Design review of a nanobody against a plasmid stabilization protein

The target is a plasmid stabilization protein from Verrucomicrobiaceae, or possibly one domain of it. The site is a largely helical surface with aromatic and aliphatic side chains set among polar and charged ones.

Target sequence: MKVHDVVWTLAVEADVQAIYEDYEQREEGAGDVFYADLLNCVQLLARHPLLGSSLKNRRLRRVLVYNRHFGLFYVPESRGVVLHALIDLRRDPEMLARRLRDL

Starting nanobody: EVQLVESGGGLVQAGGSLRLSCAASGSISNTHLQRWYRQAPGKQRELVASILFSSFAKYVDSVKGRFTISRDNAENTLYLQMNSLKPEDTAVYYCWDFRYDGGPGDYWGQGTQVTVSS

Here is the predicted structure of the unmutated complex.
Amino acid sequence: MKVHDVVWTLAVEADVQAIYEDYEQREEGAGDVFYADLLNCVQLLARHPLLGSSLKNRRLRRVLVYNRHFGLFYVPESRGVVLHALIDLRRDPEMLARRLRDL
Amino acid sequence: EVQLVESGGGLVQAGGSLRLSCAASGSISNTHLQRWYRQAPGKQRELVASILFSSFAKYVDSVKGRFTISRDNAENTLYLQMNSLKPEDTAVYYCWDFRYDGGPGDYWGQGTQVTVSS
């Protein structure tokens, strides 16, 4: 069975772009390593939409990305997965909670 | 199974313009990181421009203000608009796509020649 649909929301695109830029500013090519790891994870989600841990919202799930530095938050749908946020899990817990509440 | 096909290269006078296109064959993919590279005779291939999610564009200093990278998501086509061309822009231009097809990997086009005469 081939990869299911993956929908990248504008919010998750902005998250990925910001992280990619940050890594590239520190070291040329580091963003590429991060992005390759993210795509490996997305491949797994497209094949196994229920792989992530359920959160308090029954539909929102989380998988860990890039040495567990980031949480990829998504919702499984009938046609695949919808990626909603990619959040640095080492940031301020209150800001993290705010981002998740708005999902 | 994924093929990238560049077009739009050619011979142009200095100061002129060209628009390169890179069309992907097959189905629309889950890739959002794309680039243009170029290689002049006897030189190493160098990055010209990159784009992430059709919005974050980055350029090598020598082409800033003259070249514009863009993407048409509906047509799955990458573009490079090249204005104010100089003889030093003469090279084979390649599109590059970090694409997902059975796993992450990069794909290269065959290249299109751009020649800028003085």

Numbering runs sequentially along each chain and follows no antibody scheme. All structures and binding effects here, however plausible, are computed rather than measured.

In the starting binder, CDR1 residues H32 and L33 rest against target W8, Y20 and Y35, while R35 pairs with target D32. CDR2 meets the target from W8 to E21, and CDR3 covers it from Y35 to Q43. Each mutant is built on, and compared with, the best design so far, called the template.

Taken as a pair, F53->N and Y100->F are predicted to disfavor binding strongly. Binder F53 lies against target W8, E13 and V16, whereas the small, polar asparagine only grazes E13 and Q17. Without its hydroxyl, binder residue 100 leaves target L39 and N40 for V6 and A46, keeping Q43. Lost nonpolar packing in CDR2 and the shift in CDR3 could both contribute.

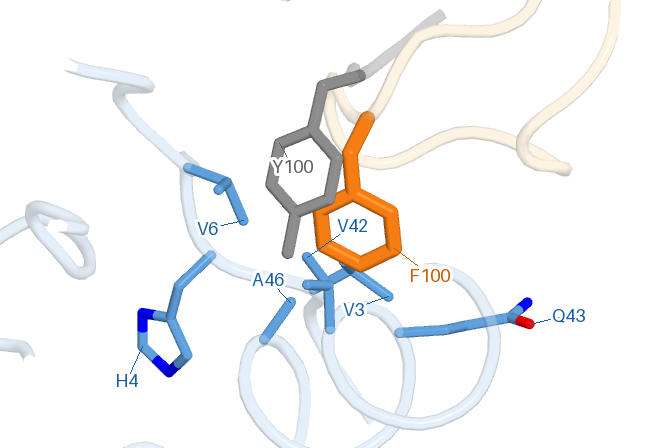
Y100->F near target V6, Q43 and A46, with the old binder laid onto the new pose, the old side chain gray, the new one orange and target residues blue. Here and below, any dashes link polar atoms that lie close in one sampled model; only those that persist from model to model count as bonds in the text.

The mutant with F53->I and F56->V is expected to bind far more weakly than the template. It has no reliable modelled pose, so its contacts are unknown. Both changes replace a flat CDR2 ring with a smaller, beta-branched side chain, which may poorly cover the target surface from W8 to E21.

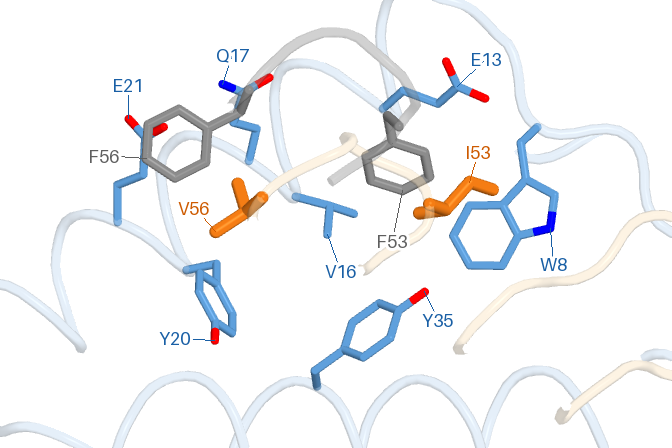
F53->I and F56->V with target W8, E13, V16, Q17 and E21.

Assuming the binder acquires T31->E and F53->L, the complex is predicted to be more stable. Binder T31 has no steady contact, but glutamate packs against target W8, hydrogen-bonds to it and makes a backbone hydrogen bond with target Y35. Leucine keeps the partners of F53, and binder S54 gains hydrogen bonds to target E13. These additions seem to outweigh losses at binder H32, L52 and S55. Both changes enter the template.

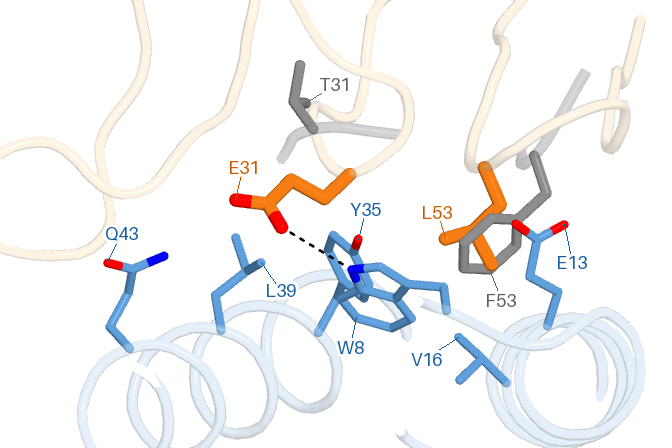
T31->E and F53->L beside target W8, E13, V16 and Y35.

If E31->R and P104->L are made, the binder is expected to bind worse. Arginine trades the hydrogen bond to target W8 for a salt bridge with target E13, which loses its backbone hydrogen bond with binder S54. Leucine adds target L39 to the proline's contacts, but binder Y100 leaves target N40. The new contacts apparently fail to repay those they replace.

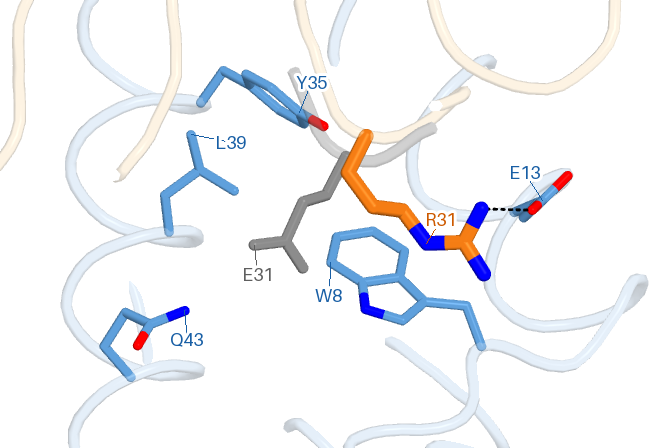
E31->R near target W8, E13 and Y35.

Provided L33->F and R99->H are present, the binder's grip is predicted to stay about the same. Binder residue 33 keeps target Y35 and exchanges Y20 for D32, while residue 99 gives up only a glancing touch on target L39. Binder L53 gains contact with target Y35, but binder R35 loses its hydrogen bond to target Y20. Such gains and losses may cancel, and the template stays.

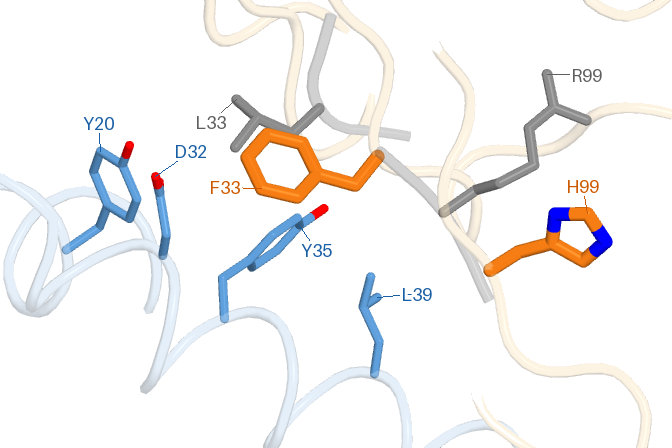
L33->F and R99->H with target Y20, D32, Y35 and L39.

Taken together, Q34->M and L53->F appear to favor binding in the prediction. The restored ring reaches target Y35 as well as W8, E13 and V16, although hydrogen bonds from binder E31 and S54 disappear. Neither glutamine nor methionine at binder position 34 steadily touches the target. The gain could come from broader aromatic packing or an effect within the nanobody, and both changes are carried forward.

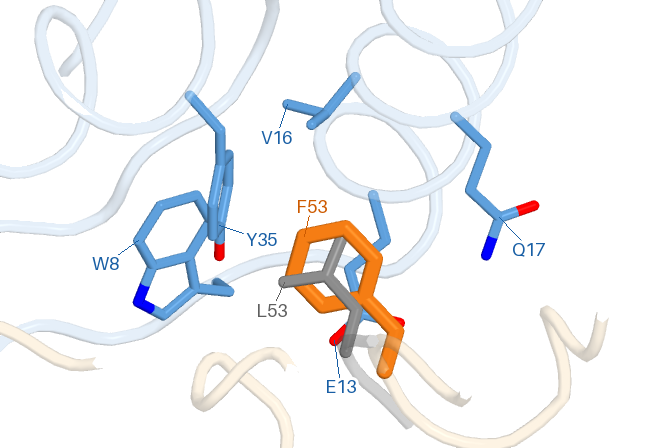
L53->F among target W8, E13, V16 and Y35.

The mutant with E31->T and M34->N is predicted to bind more weakly than the template. Threonine keeps the backbone hydrogen bond with target Y35 but packs on L39 instead of W8. Binder position 34 still has no steady contact. Losing contact with the tryptophan may be the cost, though a polar asparagine could also unsettle the nanobody itself.

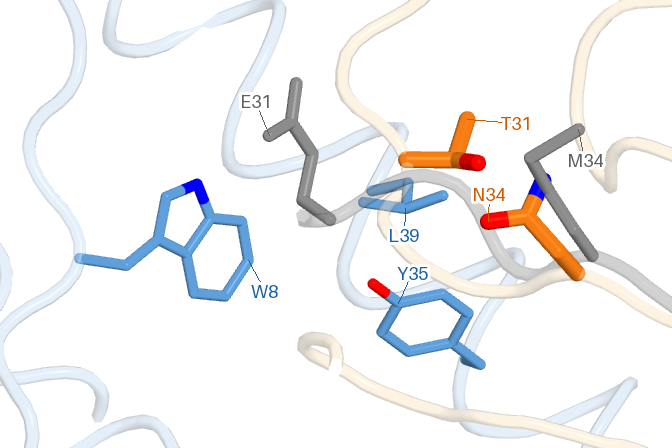
E31->T and M34->N with target W8, Y35 and L39.

Assuming the binder takes on F53->H and P104->Q, the modelled complex is far less stable. Histidine retains target W8, E13 and V16 and hydrogen-bonds to target Y35, yet its polar ring may suit this partly nonpolar patch poorly. Glutamine loses the proline's packing on target A36 and N40, and binder F98 leaves target Y35, so CDR3 could equally be responsible.

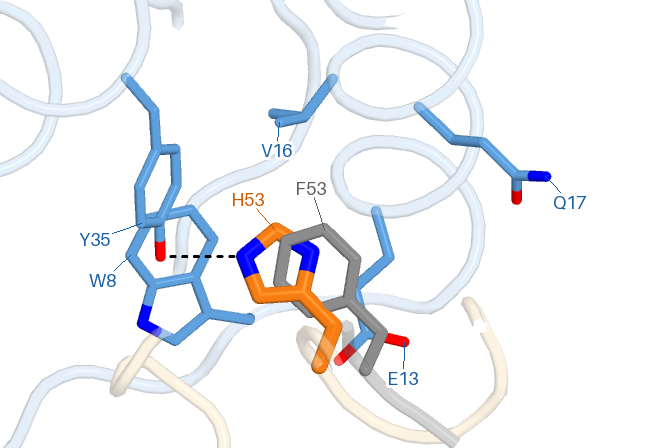
F53->H among target W8, E13, V16 and Y35.

If F53->N and Y100->F are made in the present template, the binder is predicted to bind far worse, as with this pair before. This time no dependable pose emerges. The changes remove the ring that meets target W8, E13, V16 and Y35 and the hydroxyl of a residue lying against target N40 and Q43. Repeating the pair cannot separate their effects.

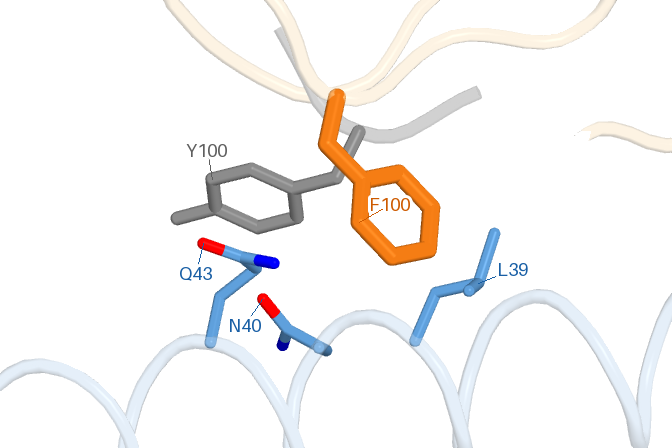
Y100->F by target L39, N40 and Q43, with the mutant laid onto the template's pose.

Provided E31->V and L52->W are present, the binder's hold is expected to loosen. Tryptophan extends binder position 52 from target Y35 to V16, Q17 and Y20, while binder F56 loses Y20. Valine keeps neither the glutamate's packing on target W8 nor its backbone hydrogen bond with Y35. The larger ring may crowd its neighbor or simply fail to offset the CDR1 loss.

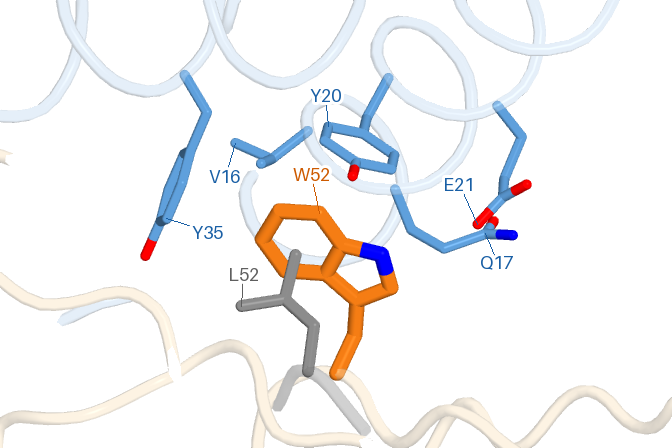
L52->W against target V16, Q17, Y20 and Y35.

Taken jointly, R35->Y and P104->Y are predicted to weaken binding sharply. Binder R35 forms a salt bridge with target D32 and a hydrogen bond to target Y20, whereas the neutral tyrosine offers only a hydrogen bond to D32. Binder Y104 finds no steady contact, and binder Y100 comes off target N40 and Q43. Both the missing charge and the disturbed CDR3 are plausible causes.

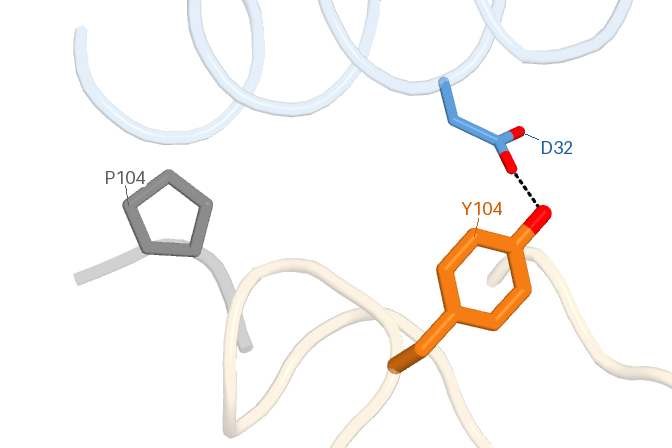
P104->Y with target D32, the old binder laid onto the new pose.

The mutant with S54->L and F98->T is expected to show much weaker binding than the template. Binder S54 only brushes target E13, so leucine forfeits little direct contact. Binder F98, however, spans target Y35, A36 and L39, and threonine scarcely reaches L39. Binder Y100 and P104 also lose packing, which suggests that the ring helps seat CDR3.

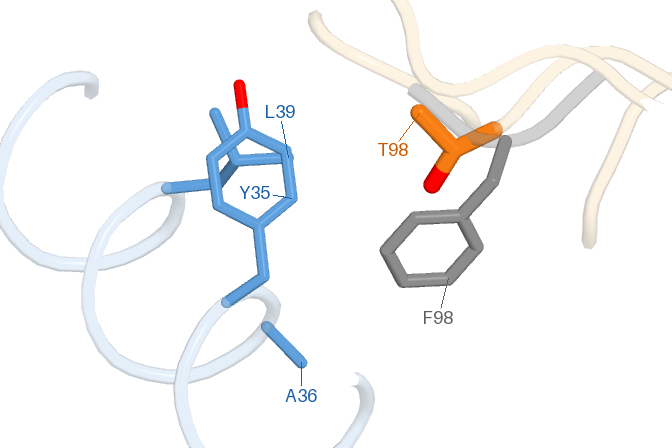
F98->T beside target Y35, A36 and L39.

Assuming the binder acquires P104->V and G105->R, the complex is computed to be more stable. Valine keeps the proline's contact with target A36 but drops N40, and binder position 105 has no steady contact before or after. The contacts do not explain the gain, which might reflect altered loop shape or overall charge. Both changes join the template.

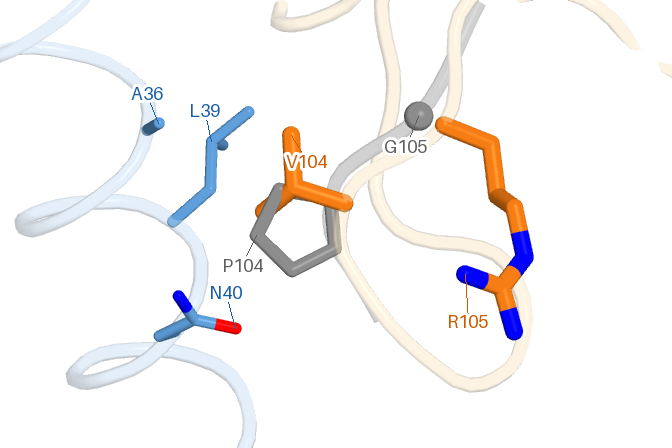
P104->V and G105->R near target A36, L39 and N40.

If R35->K and F53->L are made, the binder is predicted to bind about equally well. Lysine preserves the salt bridge with target D32 and the hydrogen bond to Y20, and leucine covers target W8, E13 and V16. Binder E31 and S54 regain hydrogen bonds, while binder F98 loses target L39. Each replacement seems to supply the chemistry needed, and the template is unchanged.

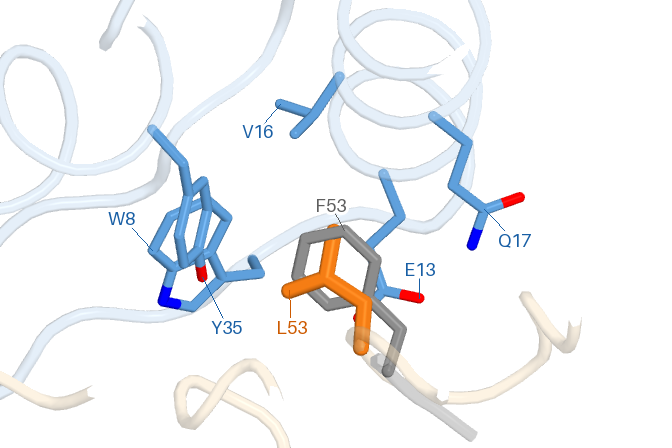
F53->L among target W8, E13 and V16.

Provided R35->E and F53->H are present, the binder's hold is expected to loosen greatly. No trustworthy pose is found. Glutamate would put a negative charge opposite target D32, likely turning attraction into repulsion, while histidine again brings polarity to the patch around target W8 and V16.

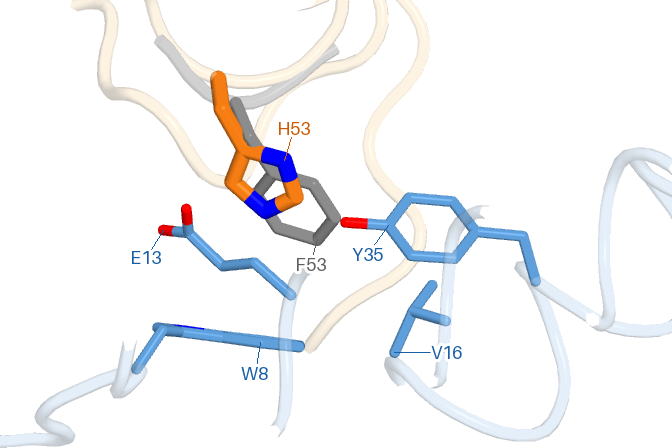
F53->H by target W8, E13, V16 and Y35, with the mutant laid onto the template's pose.

Taken as a pair, R35->I and Y100->F are predicted to work strongly against binding. The pose is again too uncertain to read. Isoleucine can neither pair with target D32 nor hydrogen-bond to target Y20, and phenylalanine removes a hydroxyl from the residue beside target N40 and Q43. The lost salt bridge is a likely cause, though not an isolated one.

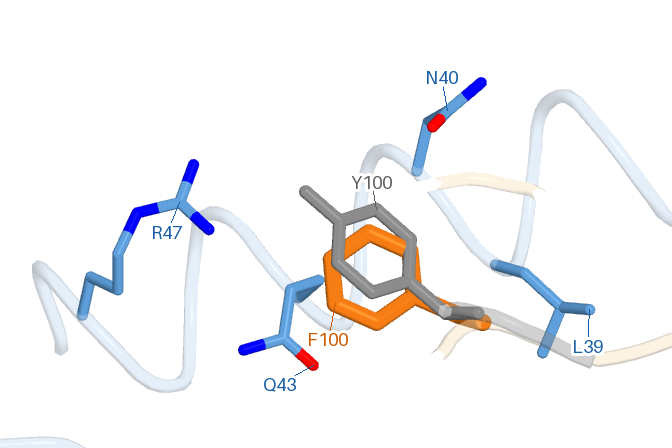
Y100->F near target L39, N40, Q43 and R47, with the mutant laid onto the template's pose.

The best design overall carries T31->E, Q34->M, P104->V and G105->R, with F53 restored. It is predicted to bind far better than the start, through a confidently modelled interface.

Final nanobody: EVQLVESGGGLVQAGGSLRLSCAASGSISNEHLMRWYRQAPGKQRELVASILFSSFAKYVDSVKGRFTISRDNAENTLYLQMNSLKPEDTAVYYCWDFRYDGGVRDYWGQGTQVTVSS

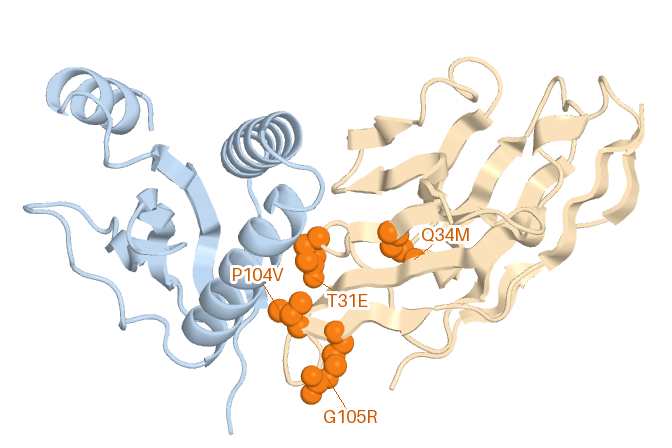
The whole final complex, with the target pale blue, the binder pale orange and side chains that differ from the start as orange spheres.

Because changes come in pairs, the preference at any one position is an inference. The predictions favor a positive side chain at binder position 35, arginine or lysine, to meet target D32 and Y20. At binder position 53 they favor phenylalanine or leucine against target W8, E13 and V16. They also favor F98 over target Y35, A36 and L39, and E31 against target W8. Binder L33 and L52 add packing on target Y35, F56 meets target Q17, and K58 pairs with target E21. At the CDR3 edge, the favored arrangement is Y100 on target N40 and Q43 and a compact nonpolar residue at 104 on target A36, with M34 and R105 retained although neither makes steady contact.

The predictions argue against neutral or acidic residues at binder position 35, polar or beta-branched ones at 53, a small one at 98, and longer or bulkier ones at 104. Y100->F also appears only in mutants predicted to bind far worse, though always with another suspect change.